# Designing a minibinder against a phasin domain protein

A single tryptophan stands out among the leucines, alanines and charged residues of this largely helical site. The target is a phasin domain-containing protein from Paracoccaceae, and the binder has 81 residues.

Target sequence: MSFQWDDFIKRVLDGASLLAAQTVKGAVDQARKDTETFLRDTREKLERWTRALAKGDLERDEFELLIAARRSNMKMHALQAAGVTQNSLERFRSGLISLLIDSAFDVVS

Starting binder: MRKRKRRSSAASRRARHRIKARLRKALEAHFKKVDGDDSDDEDDDQELAAFLARVFRALLYLSSGDEDEIDYTYRLFDHAL

A model of the two together, with the target as the first chain:
């Protein structure tokens, strides 16, 4: 029983591109870069948590809380440099949290 | 021996629910405030760790005398920190 990390990353990055088109229109490359930065910087924790999900050692609502706690680590430097409004950044962050959760469960199922 | 004890799964489930609800409320309150503030003068990992440590201590205090809540709080924050 193993979690397919590469599949998870692909789902998150593909979803982030779609999310960016809906929330930070015109800054898709920046949104993708900021998502990659978060995935890289949080990789150790994300790997532990997704592995625990796959084993049944972590529940969905616990994973949701752990991801939500990392909201301030979604720094969004590239989106900020592109002049994206704070309201749009907040919408993107909220969508990214949902995307991470959904992507992890798509891979585990 | 270390055999199965008479554990109330309902009590354990209730303790987990209470701790998760308290953590959710703390996160919502924190990020409602932070999302309206564009200042960031510290390493986000250090700021988050400090915030989570404060929440951890507060939850342990509120759970004084409830072994199920204390045990779960440690388990949950081992993931978070």
């Amino acid at each position: 029983m193993s979690f397919q990390w590469d599949d998870f990353i692909k789902r998150v990055l593909d979803g982030a591109s779609l999310l960016a088109a809906q929330t930070v229109k015109g800054a898709v490359d920046q949104a993708r870069k900021d998502t990659e930065t978060f995935l890289r910087d949080t990789r150790e924790k994300l790997e532990r948590w997704t592995r625990a999900l796959a084993k049944g050692d972590l529940e969905r609502d616990e994973f949701e809380l752990l991801i939500a706690a990392r909201r301030s680590n979604m720094k969004m430097h590239a989106l900020q440099a592109a002049g994206v409004t704070q309201n749009s950044l907040e919408r993107f962050r909220s969508g990214l949290i949902s995307l991470l959760i959904d992507s992890a469960f798509d891979v585990v199922s | 021996m270390r055999k199965r004890k008479r554990r109330s799964s309902a009590a354990s489930r209730r303790a987990r629910h209470r701790i998760k609800a308290r953590l959710r409320k703390a996160l919502e309150a924190h990020f409602k405030k932070v999302d309206g503030d564009d200042s960031d003068d510290e390493d986000d990992d250090q700021e988050l760790a400090a915030f989570l440590a404060r929440v951890f201590r507060a939850l342990l205090y509120l759970s004084s005398g409830d072994e199920d809540e204390i045990d779960y709080t440690y388990r949950l924050f081992d993931h978070a920190l």

Every structure here is calculated, and each gain, loss or tie is an estimate with no measurement behind it. Each design mutates the parent sequence, meaning the best binder so far, and is compared with it. Mutations always belong to the binder.

## The loop and the target's acidic patch

Problem. Binder loop residue D35 forms a salt bridge with target R71 but lies near the like-charged E90. D44, in helix 2, grazes target S72 and K75. What does D35N+D44E do?

Solution. The pair is predicted to weaken binding. N35 hydrogen-bonds to E90 but loses the bridge, while E44 stays marginal. The bridge may be worth more than the repulsion costs, though the mutations are not separated.

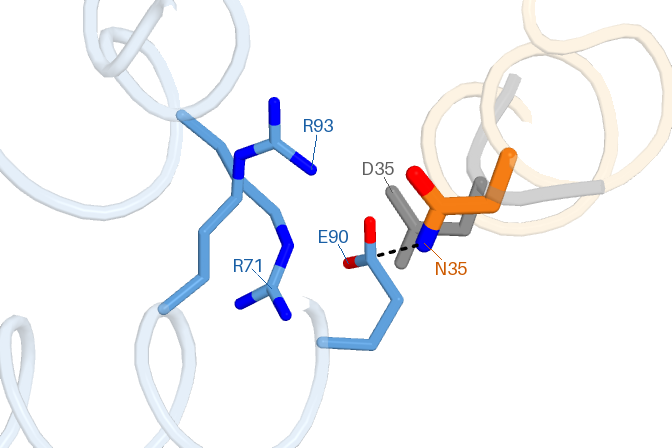
D35N beside target R71, E90 and R93, with the old side chain gray, the new one orange and target residues blue. Throughout, dashed lines are the polar contacts of just the one model drawn; the text follows the consensus of the predictions, so the two can differ.

Problem. K20, in binder helix 1, forms salt bridges with target E59 and D61 and rests against D61 and L65. How does K20L fare?

Solution. It is a poorer predicted binder. L20 touches target E62, and binder R16 now pairs with D61 and E62. That apparently cannot replace a lysine suited to this acidic patch.

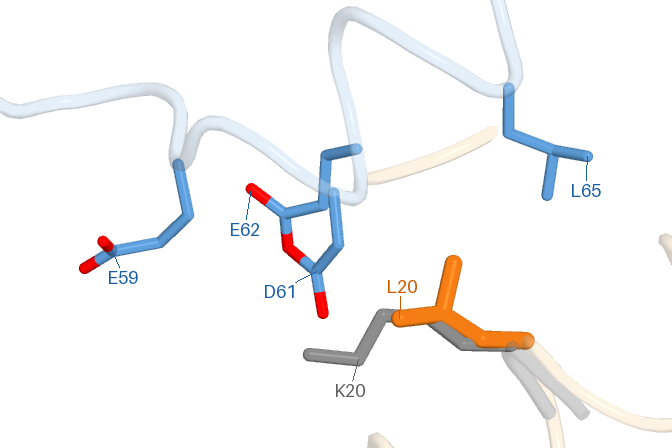
K20L with target E59, D61, E62 and L65.

Problem. Further along helix 1, F31 lies against target A69, R71 and S72. What happens with K20L+F31H, which also removes the lysine's bridges?

Solution. The calculation strongly disfavors it and finds no reliable binding mode. Since K20L alone does less harm, histidine probably adds to the damage in this background.

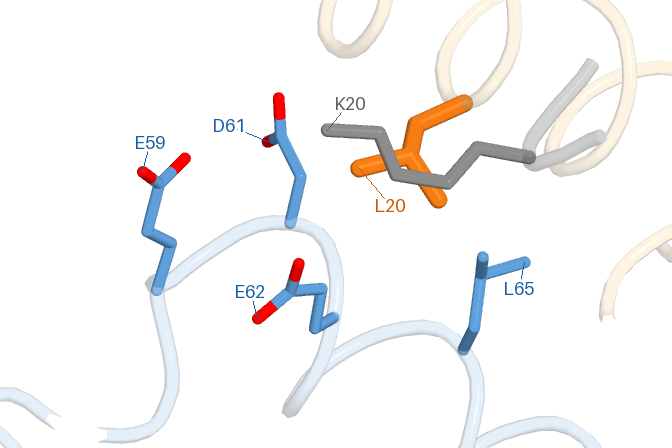
K20L amid target E59, D61, E62 and L65.

Problem. A80, in binder helix 3, makes a backbone hydrogen bond with target R70. What of K20M+A80L, which changes both it and the bridging lysine?

Solution. Affinity is expected to fall sharply, and the binder's placement becomes uncertain. Methionine lacks the charge for the acidic patch, but the share due to A80L is unknown.

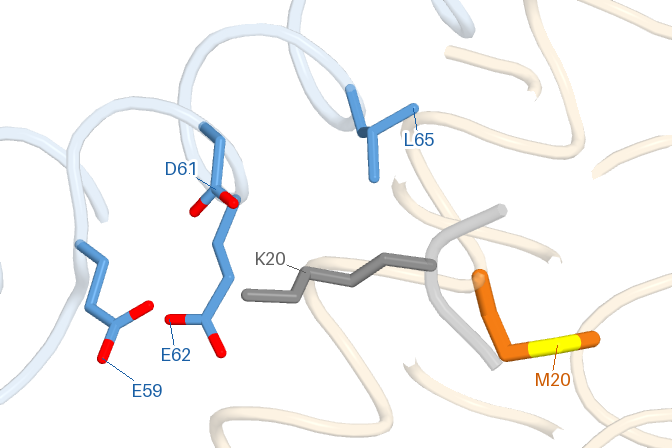
K20M overlaid on the parent's pose, near target E59, D61, E62 and L65.

Problem. K20L+D44P changes the same lysine and the aspartate that brushes target S72 and K75. What follows?

Solution. The complex is predicted to be greatly destabilized. L20 meets target E62 and L65, and P44 meets K75. Binder R16 reaches the acidic patch, but D35 loses target R71 and H79 loses target L66. Proline may distort helix 2, compounding the cost of K20L.

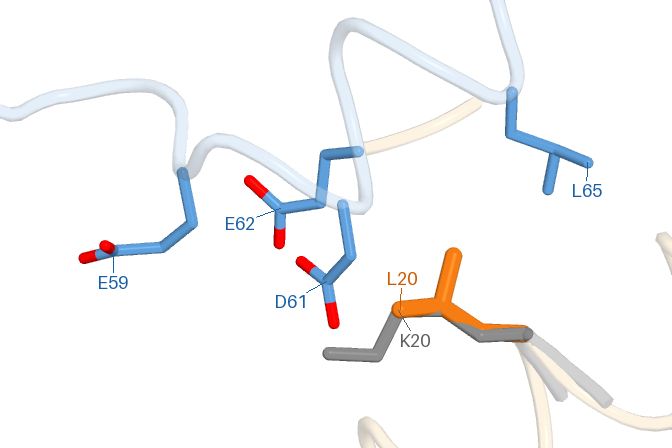
K20L facing target E59, D61, E62 and L65.

## The central helical face

Problem. Binder L48, in helix 2, sits against target A69 and R70. Does L48E suit that spot?

Solution. It is a far poorer predicted binder, with no dependable pose. Although an arginine is close, the spot probably needs a nonpolar group against the alanine and the arginine's carbon stem.

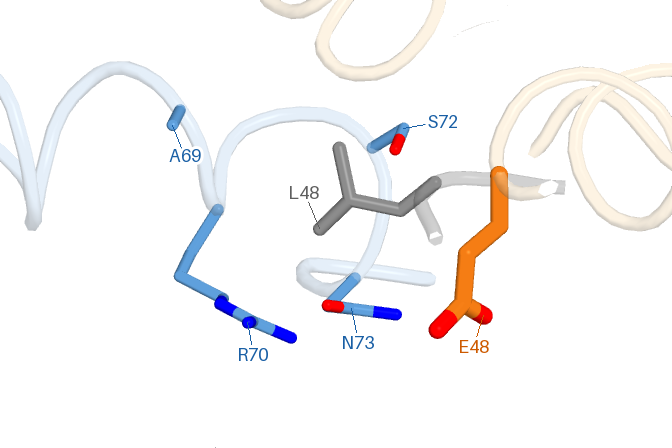
L48E overlaid on the parent's pose, with target A69, R70, S72 and N73.

Problem. Binder Y72, in helix 3, touches and hydrogen-bonds to target E62. How does L48F+Y72N fare, changing this and the leucine on target A69 and R70?

Solution. Binding is predicted to weaken greatly, and no trustworthy complex emerges. Phenylalanine may be too bulky or asparagine too short; this design cannot tell which.

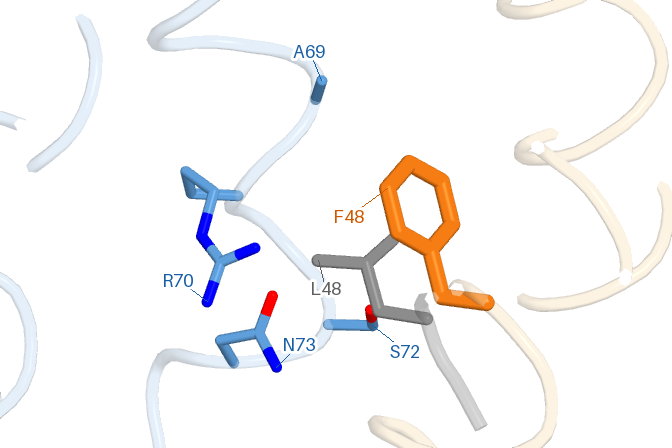
L48F beside target A69, R70, S72 and N73.

Problem. Binder R75, in helix 3, has no consistent contact with the target. What does R75Y do?

Solution. It is heavily disfavored by the calculation, which cannot settle on a pose. The contacts do not explain this, though a positive charge near target D57 and E62 might help.

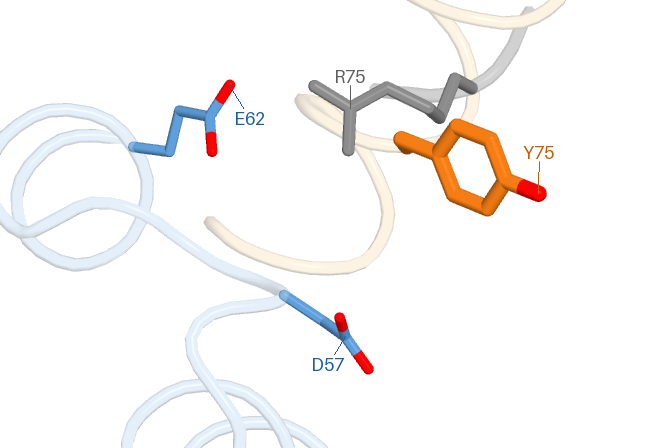
R75Y overlaid on the parent's pose, near target D57 and E62.

Problem. Binder L23, in helix 1, leans on target L65. What is the effect of L23E?

Solution. It is expected to reduce affinity severely, leaving the pose unresolved. A carboxylate likely makes a poor cover for leucine, especially near an acidic patch.

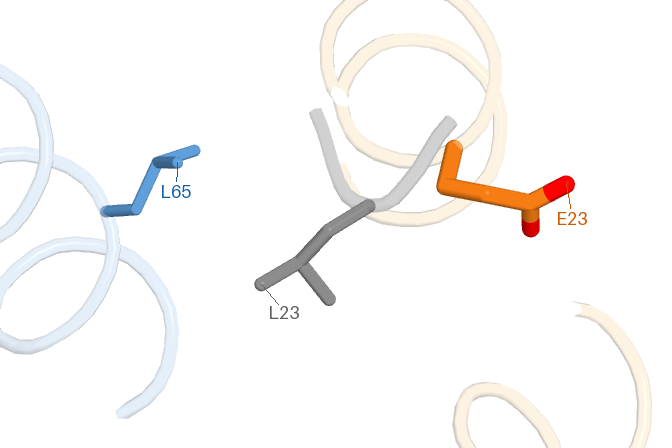
L23E overlaid on the parent's pose, next to target L65.

Problem. In helix 2, D44 skims target S72 and K75 while L48 covers target A69 and R70. How does D44E+L48H compare?

Solution. It is predicted to destabilize the complex greatly, with no credible docking. Losing the leucine is the likelier cause, given L48E, but is not isolated here.

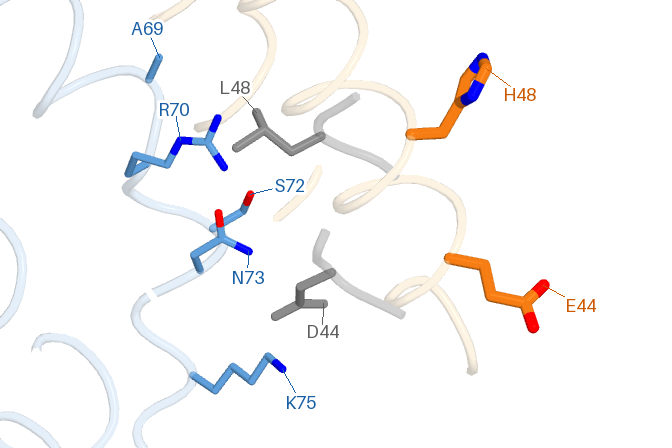
L48H and D44E overlaid on the parent's pose, with target A69, R70, S72, N73 and K75.

Problem. Binder L27, in helix 1, rests on target A69. What does the larger side chain of L27Y bring?

Solution. The result is a much poorer predicted binder. Y27 touches target L65, A68 and A69 and hydrogen-bonds to the L65 backbone, so lost contacts are no explanation. Perhaps the ring crowds closely fitted helices.

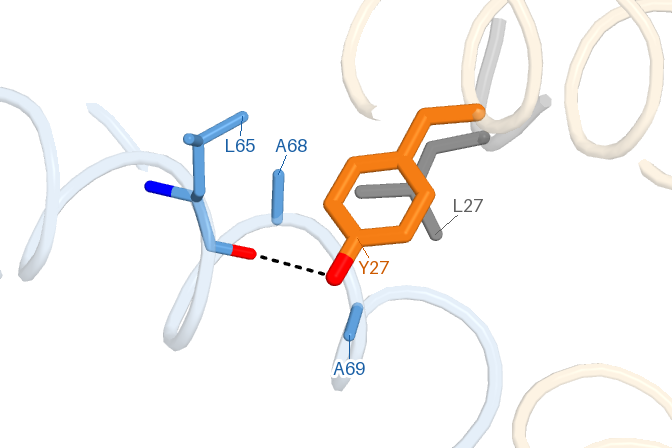
L27Y against target L65, A68 and A69.

## Helix 3 and its neighbors

Problem. Binder Y72 lies on target E62 and hydrogen-bonds to it. How does Y72H fare?

Solution. The calculation disfavors it by a wide margin. H72 keeps no steady contact, and new interactions from binder R16, K20 and R75 do not compensate. Histidine, like asparagine, probably lacks the reach of tyrosine.

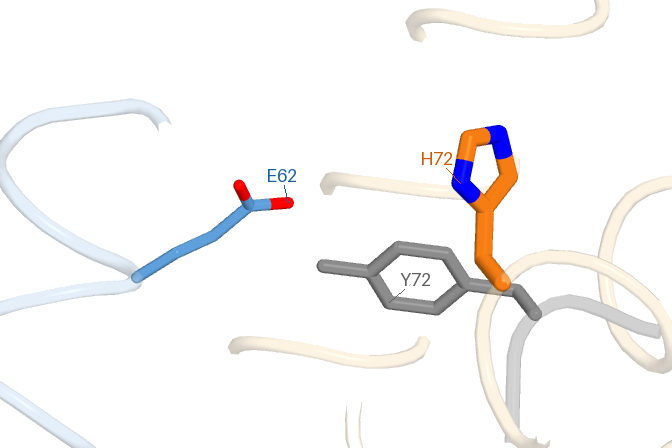
Y72H with target E62.

Problem. Binder H79, in helix 3, touches target L58 and L66 and makes a backbone hydrogen bond with W49. What does H79Y do?

Solution. It is predicted to strengthen binding, and joins the parent sequence. Y79 keeps those contacts and also packs against target R48, W49 and A52. Binder D78 and L81 gain backbone hydrogen bonds with target R48 and K45, respectively. The larger ring seems to fill this mostly nonpolar pocket better.

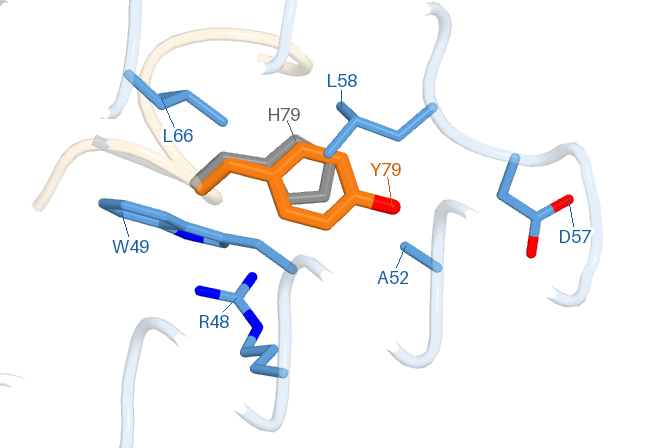
H79Y among target R48, W49, A52, D57, L58 and L66.

## Along helices 1 and 2

Problem. With Y79 in place, binder L23 still contacts target L65. What about L23I?

Solution. Predicted binding is essentially unchanged, and the parent sequence stays. I23 also touches L65, suggesting that nonpolar character matters more here than branching.

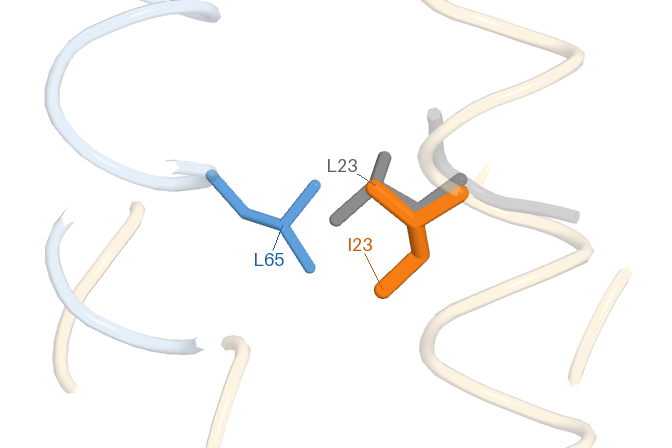
L23I beside target L65.

Problem. Binder D44 now only brushes target K75. How does D44H compare?

Solution. The calculation finds little difference, so D44 remains. H44 grazes target S72, and binder L81 loses its bond with target K45. This peripheral position appears to contribute little directly.

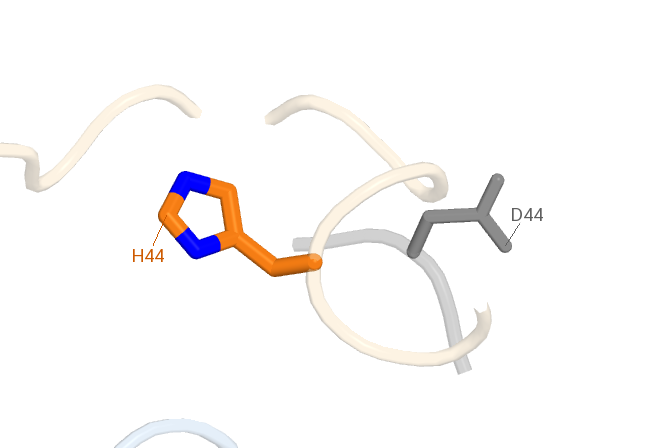
D44H, with no target residue near enough to draw.

Problem. Binder K20 still bridges target E59 and D61 and lies against L65. What does K20S do?

Solution. A large drop in affinity is expected. S20 scarcely reaches target E62 and L65. Binder R16 pairs with E62, but L23 loses target L65 and F31 loses target S72. Serine lacks both charge and length, which may explain why it costs more than leucine did in the earlier parent.

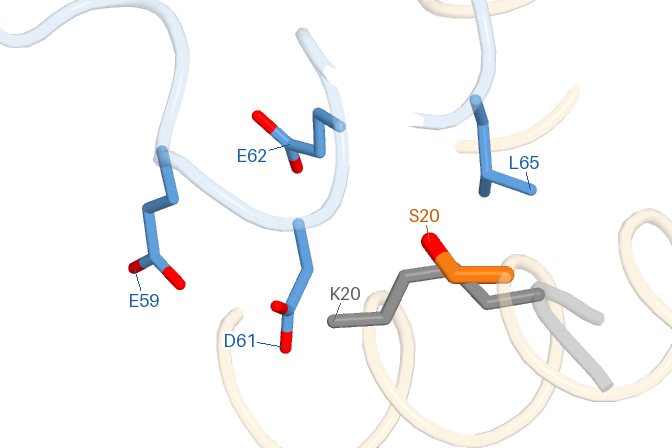
K20S near target E59, D61, E62 and L65.

Problem. Binder F31 covers target A69, R71 and S72, and binder D45, in helix 2, hydrogen-bonds to target N73. How does F31N+D45E fare?

Solution. The pair is favored by the calculation and enters the parent sequence. N31 hydrogen-bonds to the backbone of target A68 and touches R71. E45 keeps N73 and adds a salt bridge with target R70, plausibly through its extra length. Binder L27 also gains target L65, while L81 loses target K45. Neither mutation is tested alone, so credit cannot be divided.

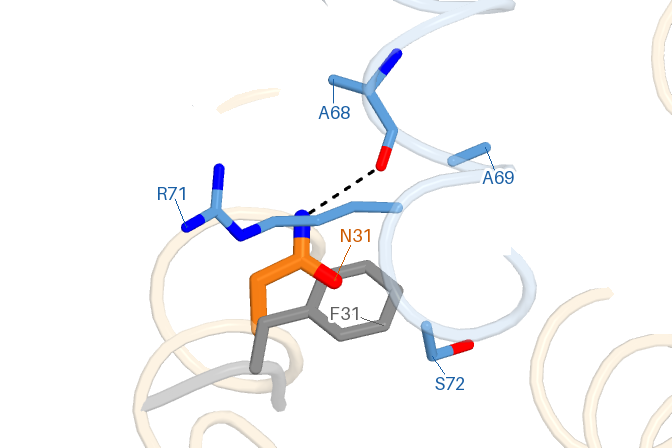
F31N with target A68, A69, R71 and S72.

Problem. Binder H30, in helix 1, grazes target S72, while loop residue D38 touches target Q80 and forms a salt bridge with R93. What does H30A+D38H do?

Solution. It is predicted to weaken binding and is not kept. A30 has no stable contact, and H38 instead lies on target S72, hydrogen-bonding to its backbone. Binder K20 and R75 gain bridges with target E59 and E62, respectively. Losing the R93 bridge may outweigh these, though H30A could contribute.

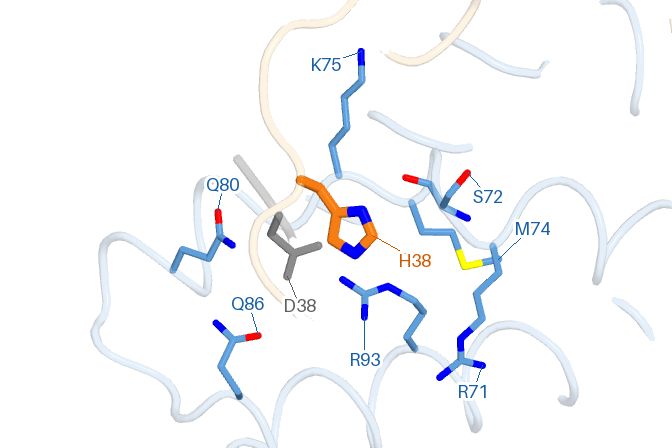
D38H amid target R71, S72, M74, K75, Q80, Q86 and R93.

## What this target wants

The best design carries F31N+D45E+H79Y. It is a far better predicted binder than the start, and its interface is modelled with confidence.

Final binder: MRKRKRRSSAASRRARHRIKARLRKALEAHNKKVDGDDSDDEDDEQELAAFLARVFRALLYLSSGDEDEIDYTYRLFDYAL

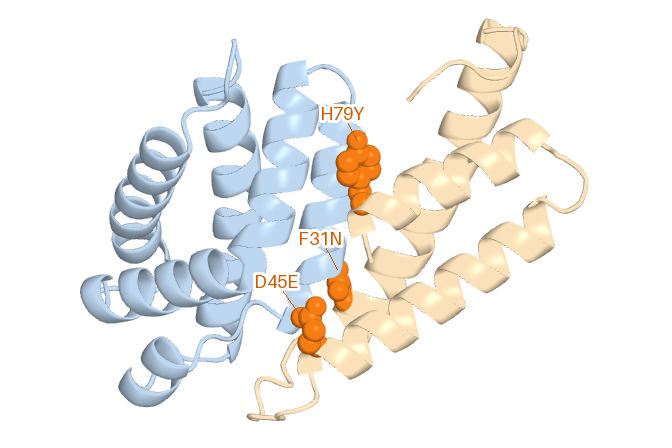
The final complex, with the target pale blue, the binder pale orange and side chains that differ from the start as orange spheres.

The predictions favor a nonpolar center on target L65, A68, A69 and the stem of R70, covered by leucine or isoleucine at binder position 23 and leucines at 27 and 48. They favor tyrosine at binder position 79, in the pocket by target W49, and at 72, where it reaches target E62.

Around that center, the calculations prefer complementary charges: binder K20 at the acidic patch, with R75 also retained. On evidence from paired mutations only, they favor binder D35, D38 and E45 facing target R71, R93 and R70, respectively, with asparagine at binder position 31 accompanying E45.

They disfavor acids at binder positions 23 and 48, tyrosine at 27 or 75, a shortened side chain at 72 and a neutral one at 20. Position 44 accepts histidine, but proline there appears costly.